Substitutions in a minibinder against a nonstructural protein

The target was a nonstructural protein with this sequence: MIHYQFSIYDSKAGAYLPPFILPREEMAIRTFGDCINATDHQFSLHPEDYTLFRLGTWDDETARFTPEANGPHPVGNGVEFIRHQSPDYDHAAETSQDPKLETFSHEPSVLTSATGSNSTE

The starting design was a 93-residue minibinder: SIYYLARKLPDDVQVDAIPVQLQYQSYVQKNGPGIDYKELDRVVEKAIEKMAKKHLPGDKYLKAFNIFVKVLKETRDFDKAWSEVLKYMIKLQ

Here is the predicted structure of the unmutated complex.
């Protein structure tokens, strides 16, 4: 069977983390995205520092690794994996009122109000 | 080794198992020779508890967590402790 080998580049360390293997790229995208969006993961503190790379394929019957033709392929930087929930949980005023209540929060982070849809409001 | 064990689990469990390993590896790389083993244990135990609670019912997640803590304290070998958790989860399938 063919598997995919991945790694995370940490630009502050100037190094790649040890590689990991998954059967499909969408699984690596999901796992990296979960790390970036976790409240308690090292990657979520500074998403811009971490980049997901696909290194190549690995055949579990022959132990043969085939590298990407042009070297490590950047799948994406951590910033690209940030999940923007428009309605409810990304609006600080909605989850935790500032010292002033909801009426005073007109100005904060939302482009408009916390209506749950990204509108011009 | 660890990835061989993880791939015997459902895709959703495999996806959630990798963040635990990345958390450990990132912590070790960031702190180098100045590792605070009490803090490392706490960070990793929190990650394992979260993963096990998501994929294991009731007492099963507590057992997986206790396996990790016991093996880690006895051996100071993260890979061994993590492998024992994965083996336990595979047996439950």
């Amino acid at each position: 069977m063919i598997h995919y080998q991945f790694s995370i580049y940490d630009s502050k360390a100037g190094a790649y983390l040890p590689p990991f293997i998954l059967p499909r790229e969408e699984m690596a995208i999901r796992t990296f995205g979960d790390c970036i969006n976790a409240t308690d993961h090292q990657f979520s503190l500074h998403p811009e520092d971490y980049t997901l790379f696909r290194l190549g394929t690995w055949d579990d019957e022959t132990a043969r690794f085939t590298p990407e033709a042009n070297g490590p392929h950047p799948v994406g930087n951590g910033v690209e994996f940030i999940r923007h929930q428009s309605p409810d949980y990304d609006h600080a005023a909605e989850t935790s009122q500032d010292p002033k209540l909801e009426t005073f929060s007109h100005e904060p982070s939302v482009l408009t109000s916390a209506t749950g849809s990204n509108s011009t409001e | 080794s660890i990835y061989y064990l993880a791939r015997k689990l459902p895709d959703d469990v495999q996806v959630d198992a990798i963040p635990v390993q990345l958390q450990y590896q990132s912590y070790v790389q960031k702190n180098g020779p100045g590792i605070d083993y009490k803090e490392l244990d706490r960070v990793v135990e929190k990650a394992i508890e979260k993963m096990a609670k998501k994929h294991l019912p009731g007492d099963k997640y507590l057992k997986a967590f206790n396996i990790f803590v016991k093996v880690l304290k006895e051996t100071r070998d993260f890979d061994k402790a993590w492998s024992e958790v994965l083996k336990y989860m595979i047996k439950l399938q």

All structures and effects on binding were computed, and none was measured.

The first mutant, P19→A/V43→I, ranked far higher than the start and became the working design. In binder helix 2, P19 had packed against target T31 and C35. Alanine gave up that packing but kept the backbone hydrogen bond to target H41. In helix 3, V43 had made no steady contact, and isoleucine only grazed target Q42. The binder shifted, bringing its S26 against target F43. Removing a proline may have relaxed helix 2, but the two substitutions were not separated.

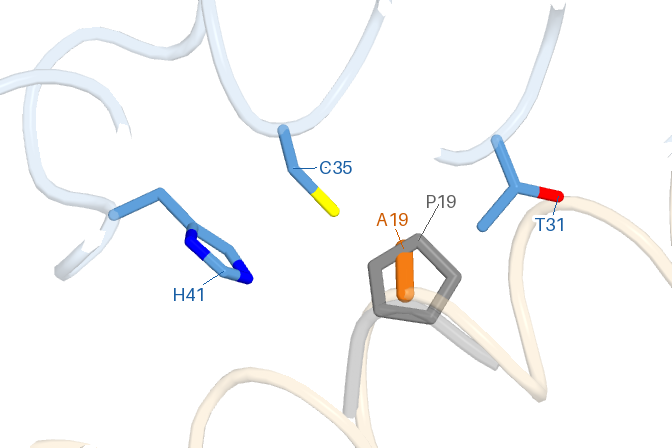
P19→A near target T31, C35 and H41, with the old side chain gray, the new one orange and target residues blue. Dashes in these pictures mark polar contacts in a single prediction; the description keeps to bonds found in a majority of the models.

Q25→T was predicted to be tolerated, without improving on the working design, and was not kept. Threonine rested on target P18 as glutamine had, suggesting that this helix 2 contact did not need the longer side chain. The pose moved, and binder Y4 left target W58.

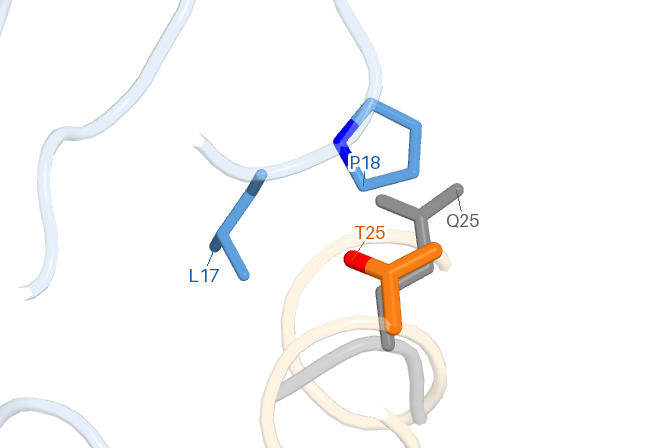
Q25→T beside target L17 and P18.

A19→V/L22→K was predicted to bind far more weakly and was discarded. Binder L22 had packed on target F20 and F43, and A19 had hydrogen-bonded to target H41. Neither replacement made steady contact, and in the shifted pose binder V15 lost target M27 and R30. A charged lysine probably suited the aromatic patch poorly, although valine, a weaker helix former than alanine, may have contributed.

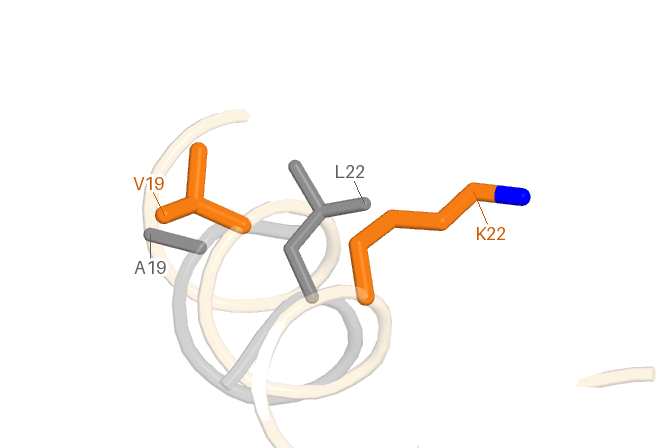
A19→V/L22→K, with the old binder laid onto the new pose and no target residue close enough to draw.

K30→R ranked higher and was carried forward. The helix 2 lysine had only brushed target Q42. Arginine formed salt bridges with target D10 and D49, hydrogen-bonded to Y50 and packed against K12. Because the charge was unchanged, the gain probably came from the reach and broad hydrogen-bonding face of the guanidinium group. The pose also adjusted, placing binder Q14 on target L22 and binder Q29 on target A15.

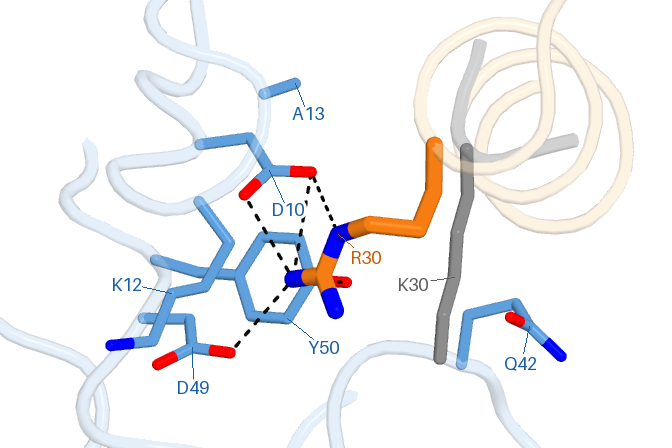
K30→R among target D10, K12, Q42, D49 and Y50.

Predicted binding was far weaker for I18→R/L22→R, which was dropped. Binder I18 had packed on target F20 and T31, and binder L22 on target I8, F20 and F43. The mutant could not be placed on the target with confidence. Burying positive charges in this largely nonpolar patch was a likely cause, though the share of each arginine was unknown.

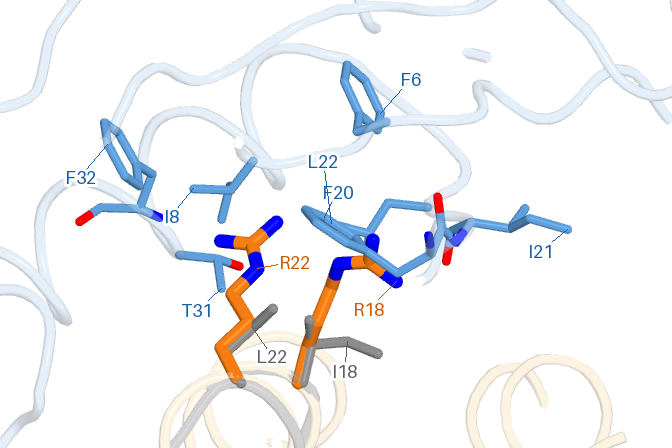
I18→R/L22→R laid onto the earlier pose, near target I8, F20, I21, L22 and T31.

L62→K left the ranking about level and was not adopted. Neither side chain at this helix 4 position made steady contact with the target. A shift in pose separated binder Q29 from target A15 at no evident cost.

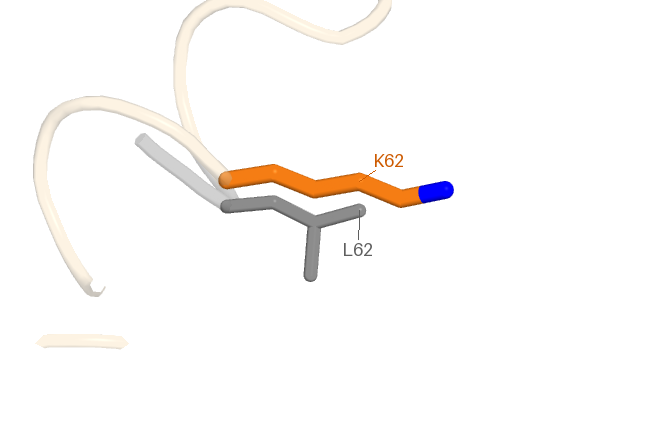
L62→K, with no target residue close enough to draw.

Q29→R was likewise predicted to be neutral and was set aside. Near the end of helix 2, arginine kept the glutamine's packing on target A13, A15 and L17 but lost its hydrogen bond to the A15 backbone. Binder R30 gained packing on target D10 and D49, while binder Q14 left target L22. These changes may have offset one another.

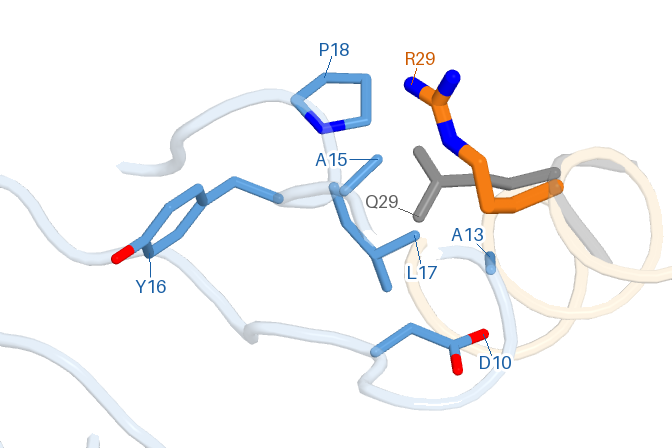
Q29→R near target D10, A13, A15 and L17.

Q29→L/W82→L was predicted to bind more tightly and became the working design. Leucine at 29 also gave up the hydrogen bond to target A15, but it packed on target D10 as well as A13, A15 and L17. Position 82, in helix 5, made no steady contact before or after. As the pose shifted, binder Y3 left target P19 and F20 and took over from binder R7 in hydrogen-bonding to target H3. Leucine plausibly suited the mostly nonpolar surface at 29, but an indirect effect of W82→L could not be excluded.

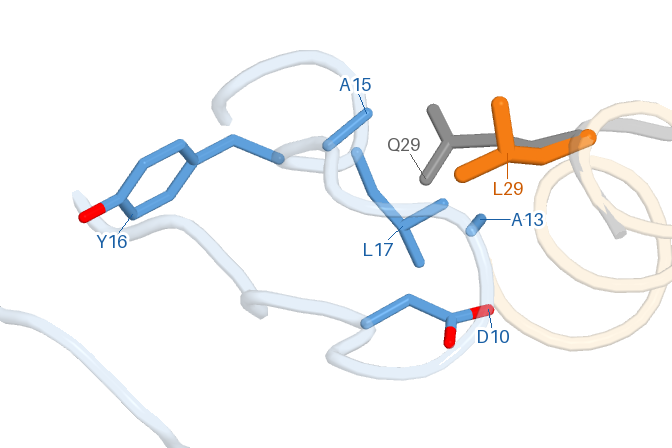
Q29→L near target D10, A13, A15 and L17.

L29→R/K46→E ranked about the same as the working design and was not retained. Arginine lost the packing on target D10 but still lay against A13, A15 and L17, presumably through its aliphatic stem. In helix 3, glutamate abolished the salt bridge from binder K46 to target D40. Neither lost contact appeared essential.

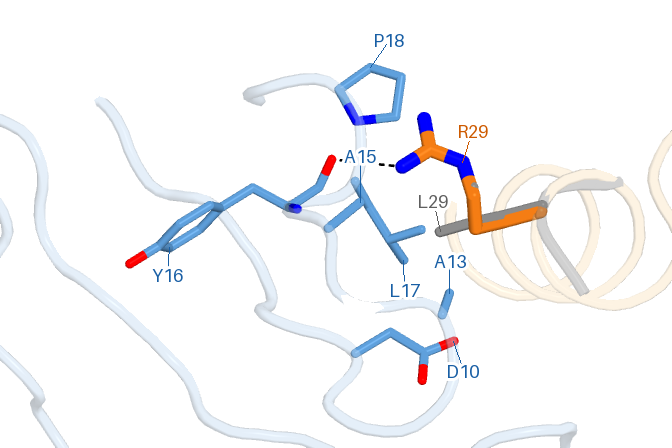
L29→R near target D10, A13, A15 and L17.

Predicted binding hardly changed with Q23→A/D79→Y, and the working design stood. In helix 2, Q23 had packed on target H41 and hydrogen-bonded to the backbone of target D40 and Q42. Alanine kept only the bond from its own backbone to H41. Position 79, in helix 5, had no steady contact in either form. Elsewhere, binder L22 reached target C35 and binder R42 formed a salt bridge with target D40, while binder S26 lost its hydrogen bond to target Y50.

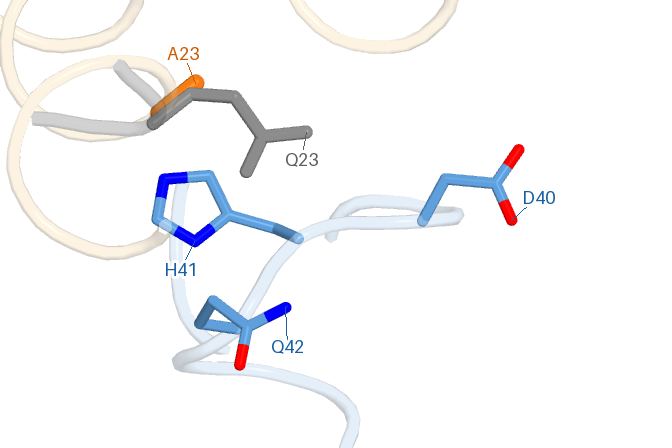
Q23→A beside target D40, H41 and Q42.

D59→G/L62→K was predicted to be tolerated but brought no gain and was not kept. Both positions lay in helix 4 and lacked steady target contacts before and after, which probably explained the indifference even to changes in charge.

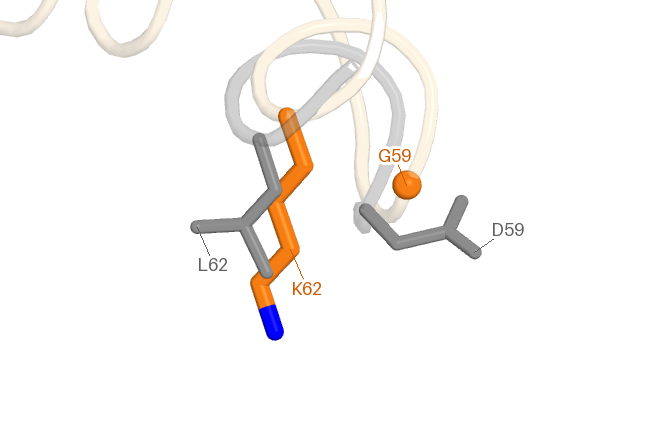
D59→G/L62→K, with no target residue close enough to draw.

L22→N was predicted to be severely damaging and was rejected. The binder's leucine had packed on target I8, F20 and F43, and with asparagine no reliable binding arrangement emerged. This single substitution showed that losing the leucine was enough to disrupt the modelled complex. Asparagine is uncharged, so the patch apparently required nonpolar bulk, consistent with the earlier lysine and arginine mutants.

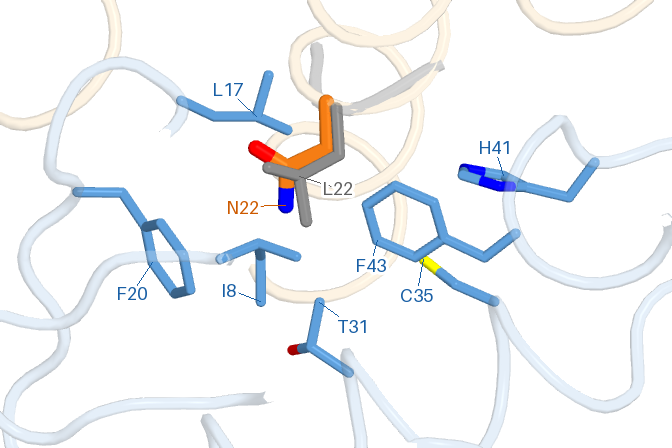
L22→N laid onto the earlier pose, among target I8, F20, C35 and F43.

Q25→D/Y27→K ranked far lower and was discarded. Binder Q25 had rested on target P18 and binder Y27 on target Q42, but the mutant's position on the target was uncertain. Aspartate may have destabilized helix 2, or the tyrosine ring may have supported the binder's fold. The modest contacts at stake did not explain so large a drop.

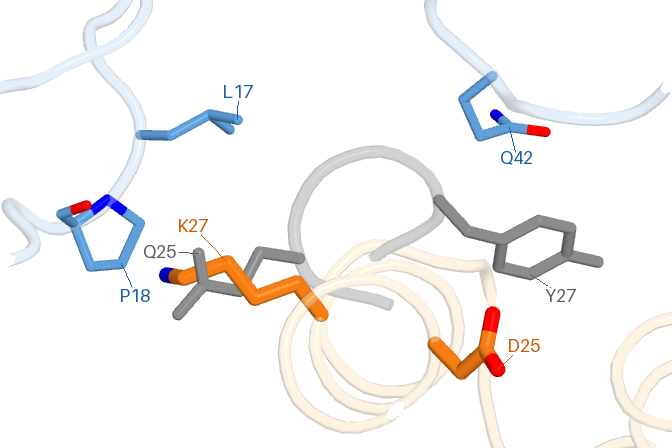
Q25→D/Y27→K laid onto the earlier pose, near target L17, P18 and Q42.

Q23→A on its own was predicted to be neutral and was not adopted. The side-chain contacts with target D40, H41 and Q42 again disappeared, while the backbone bond to H41 remained. Binder V15 gained a backbone hydrogen bond to target T31 and binder L22 again reached target C35, possibly compensating. The glutamine thus seemed dispensable without any help from D79→Y.

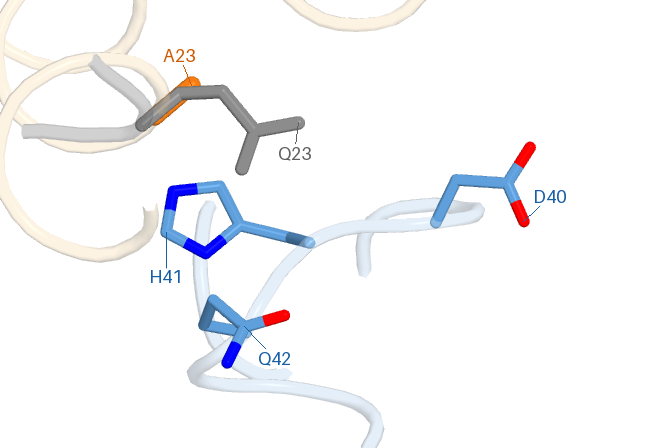
Q23→A alone, beside target D40, H41 and Q42.

For V15→H/S26→M, predicted binding was much weaker, and the working design was unchanged. In helix 2, histidine kept the valine's packing on target M27 and R30 and formed hydrogen bonds to T31 and the M27 backbone. Methionine kept the serine's contacts with target Q42 and F43 and reached D10, but packed on Y50 instead of hydrogen-bonding to it. The pose shifted, breaking the hydrogen bonds from binder Q23 to target H41 and Q42 and the salt bridge from binder K46 to target D40. Despite the new contacts, one or both larger side chains may have wedged the helix out of place.

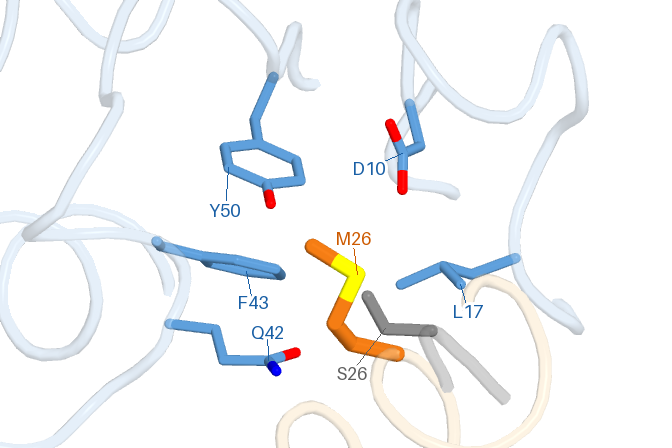
S26→M near target D10, Q42, F43 and Y50.

V15→T/I18→Y ranked lower and was not kept. Threonine stayed on target M27 and T31 but lost R30. Tyrosine stayed on target F20, traded T31 for L22 and hydrogen-bonded to the backbone of target I21. In the altered pose, binder D12 lost its salt bridge with target R30. The original compact, nonpolar pair probably fitted better, though neither substitution was tested alone.

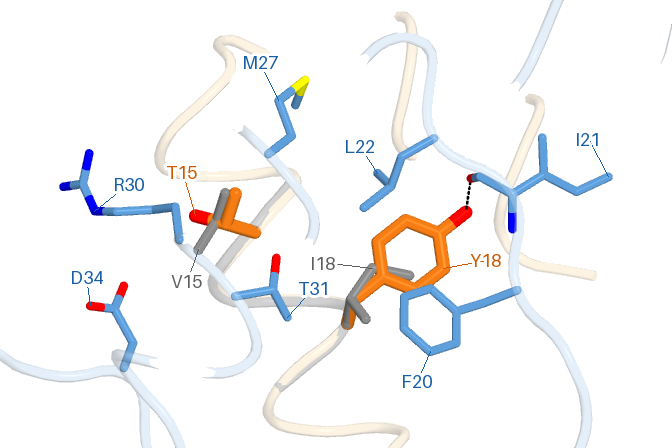
V15→T/I18→Y, with the old binder laid onto the new pose, near target F20, I21, L22, M27, R30 and T31.

Q25→E/L29→M ranked about level and was not carried forward. Glutamate still lay on target P18, so a negative charge at 25 seemed an unlikely sole cause of the earlier drop with Q25→D/Y27→K. Methionine packed on target A13, A15 and L17 but, like arginine, missed D10. Binder L22 lost its contact with target I8 without an evident penalty.

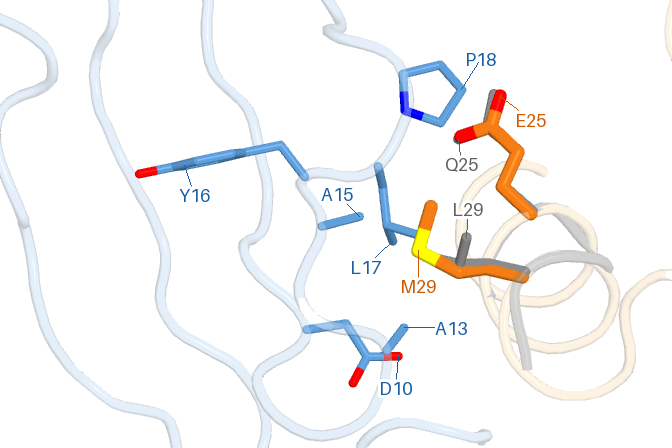
Q25→E/L29→M near target D10, A13, A15, L17 and P18.

The best design overall carried P19→A/Q29→L/K30→R/V43→I/W82→L. It ranked far higher than the start, and its interface was predicted with confidence.

Its sequence was: SIYYLARKLPDDVQVDAIAVQLQYQSYVLRNGPGIDYKELDRIVEKAIEKMAKKHLPGDKYLKAFNIFVKVLKETRDFDKALSEVLKYMIKLQ

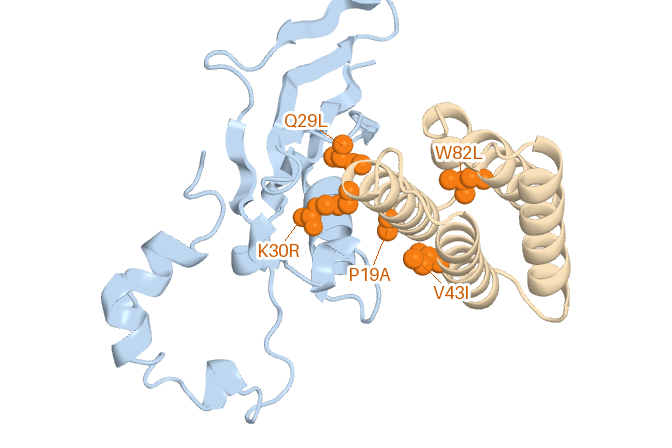
The final complex, with the target pale blue, the binder pale orange and side chains that differ from the start shown as orange spheres.

The predictions favored an interface carried by binder helix 2. Its clearest preferences were leucine at 22, against target I8, F20 and F43, and arginine at 30, against target D10, D49 and Y50. Evidence from paired substitutions also favored compact nonpolar residues at 15 and 18, alanine at 19, a small serine at 26 and keeping tyrosine at 27. Binder D11 and D12 formed salt bridges with target R24 and R30 but were never varied. Position 29 accepted leucine, methionine or arginine, all able to lie along target A13, A15 and L17. Position 23 tolerated alanine, and position 25 threonine or glutamate. Above all, the predictions argued against polar or charged residues at binder position 22 and, less certainly, against extra bulk at 15, 18, 19 and 26.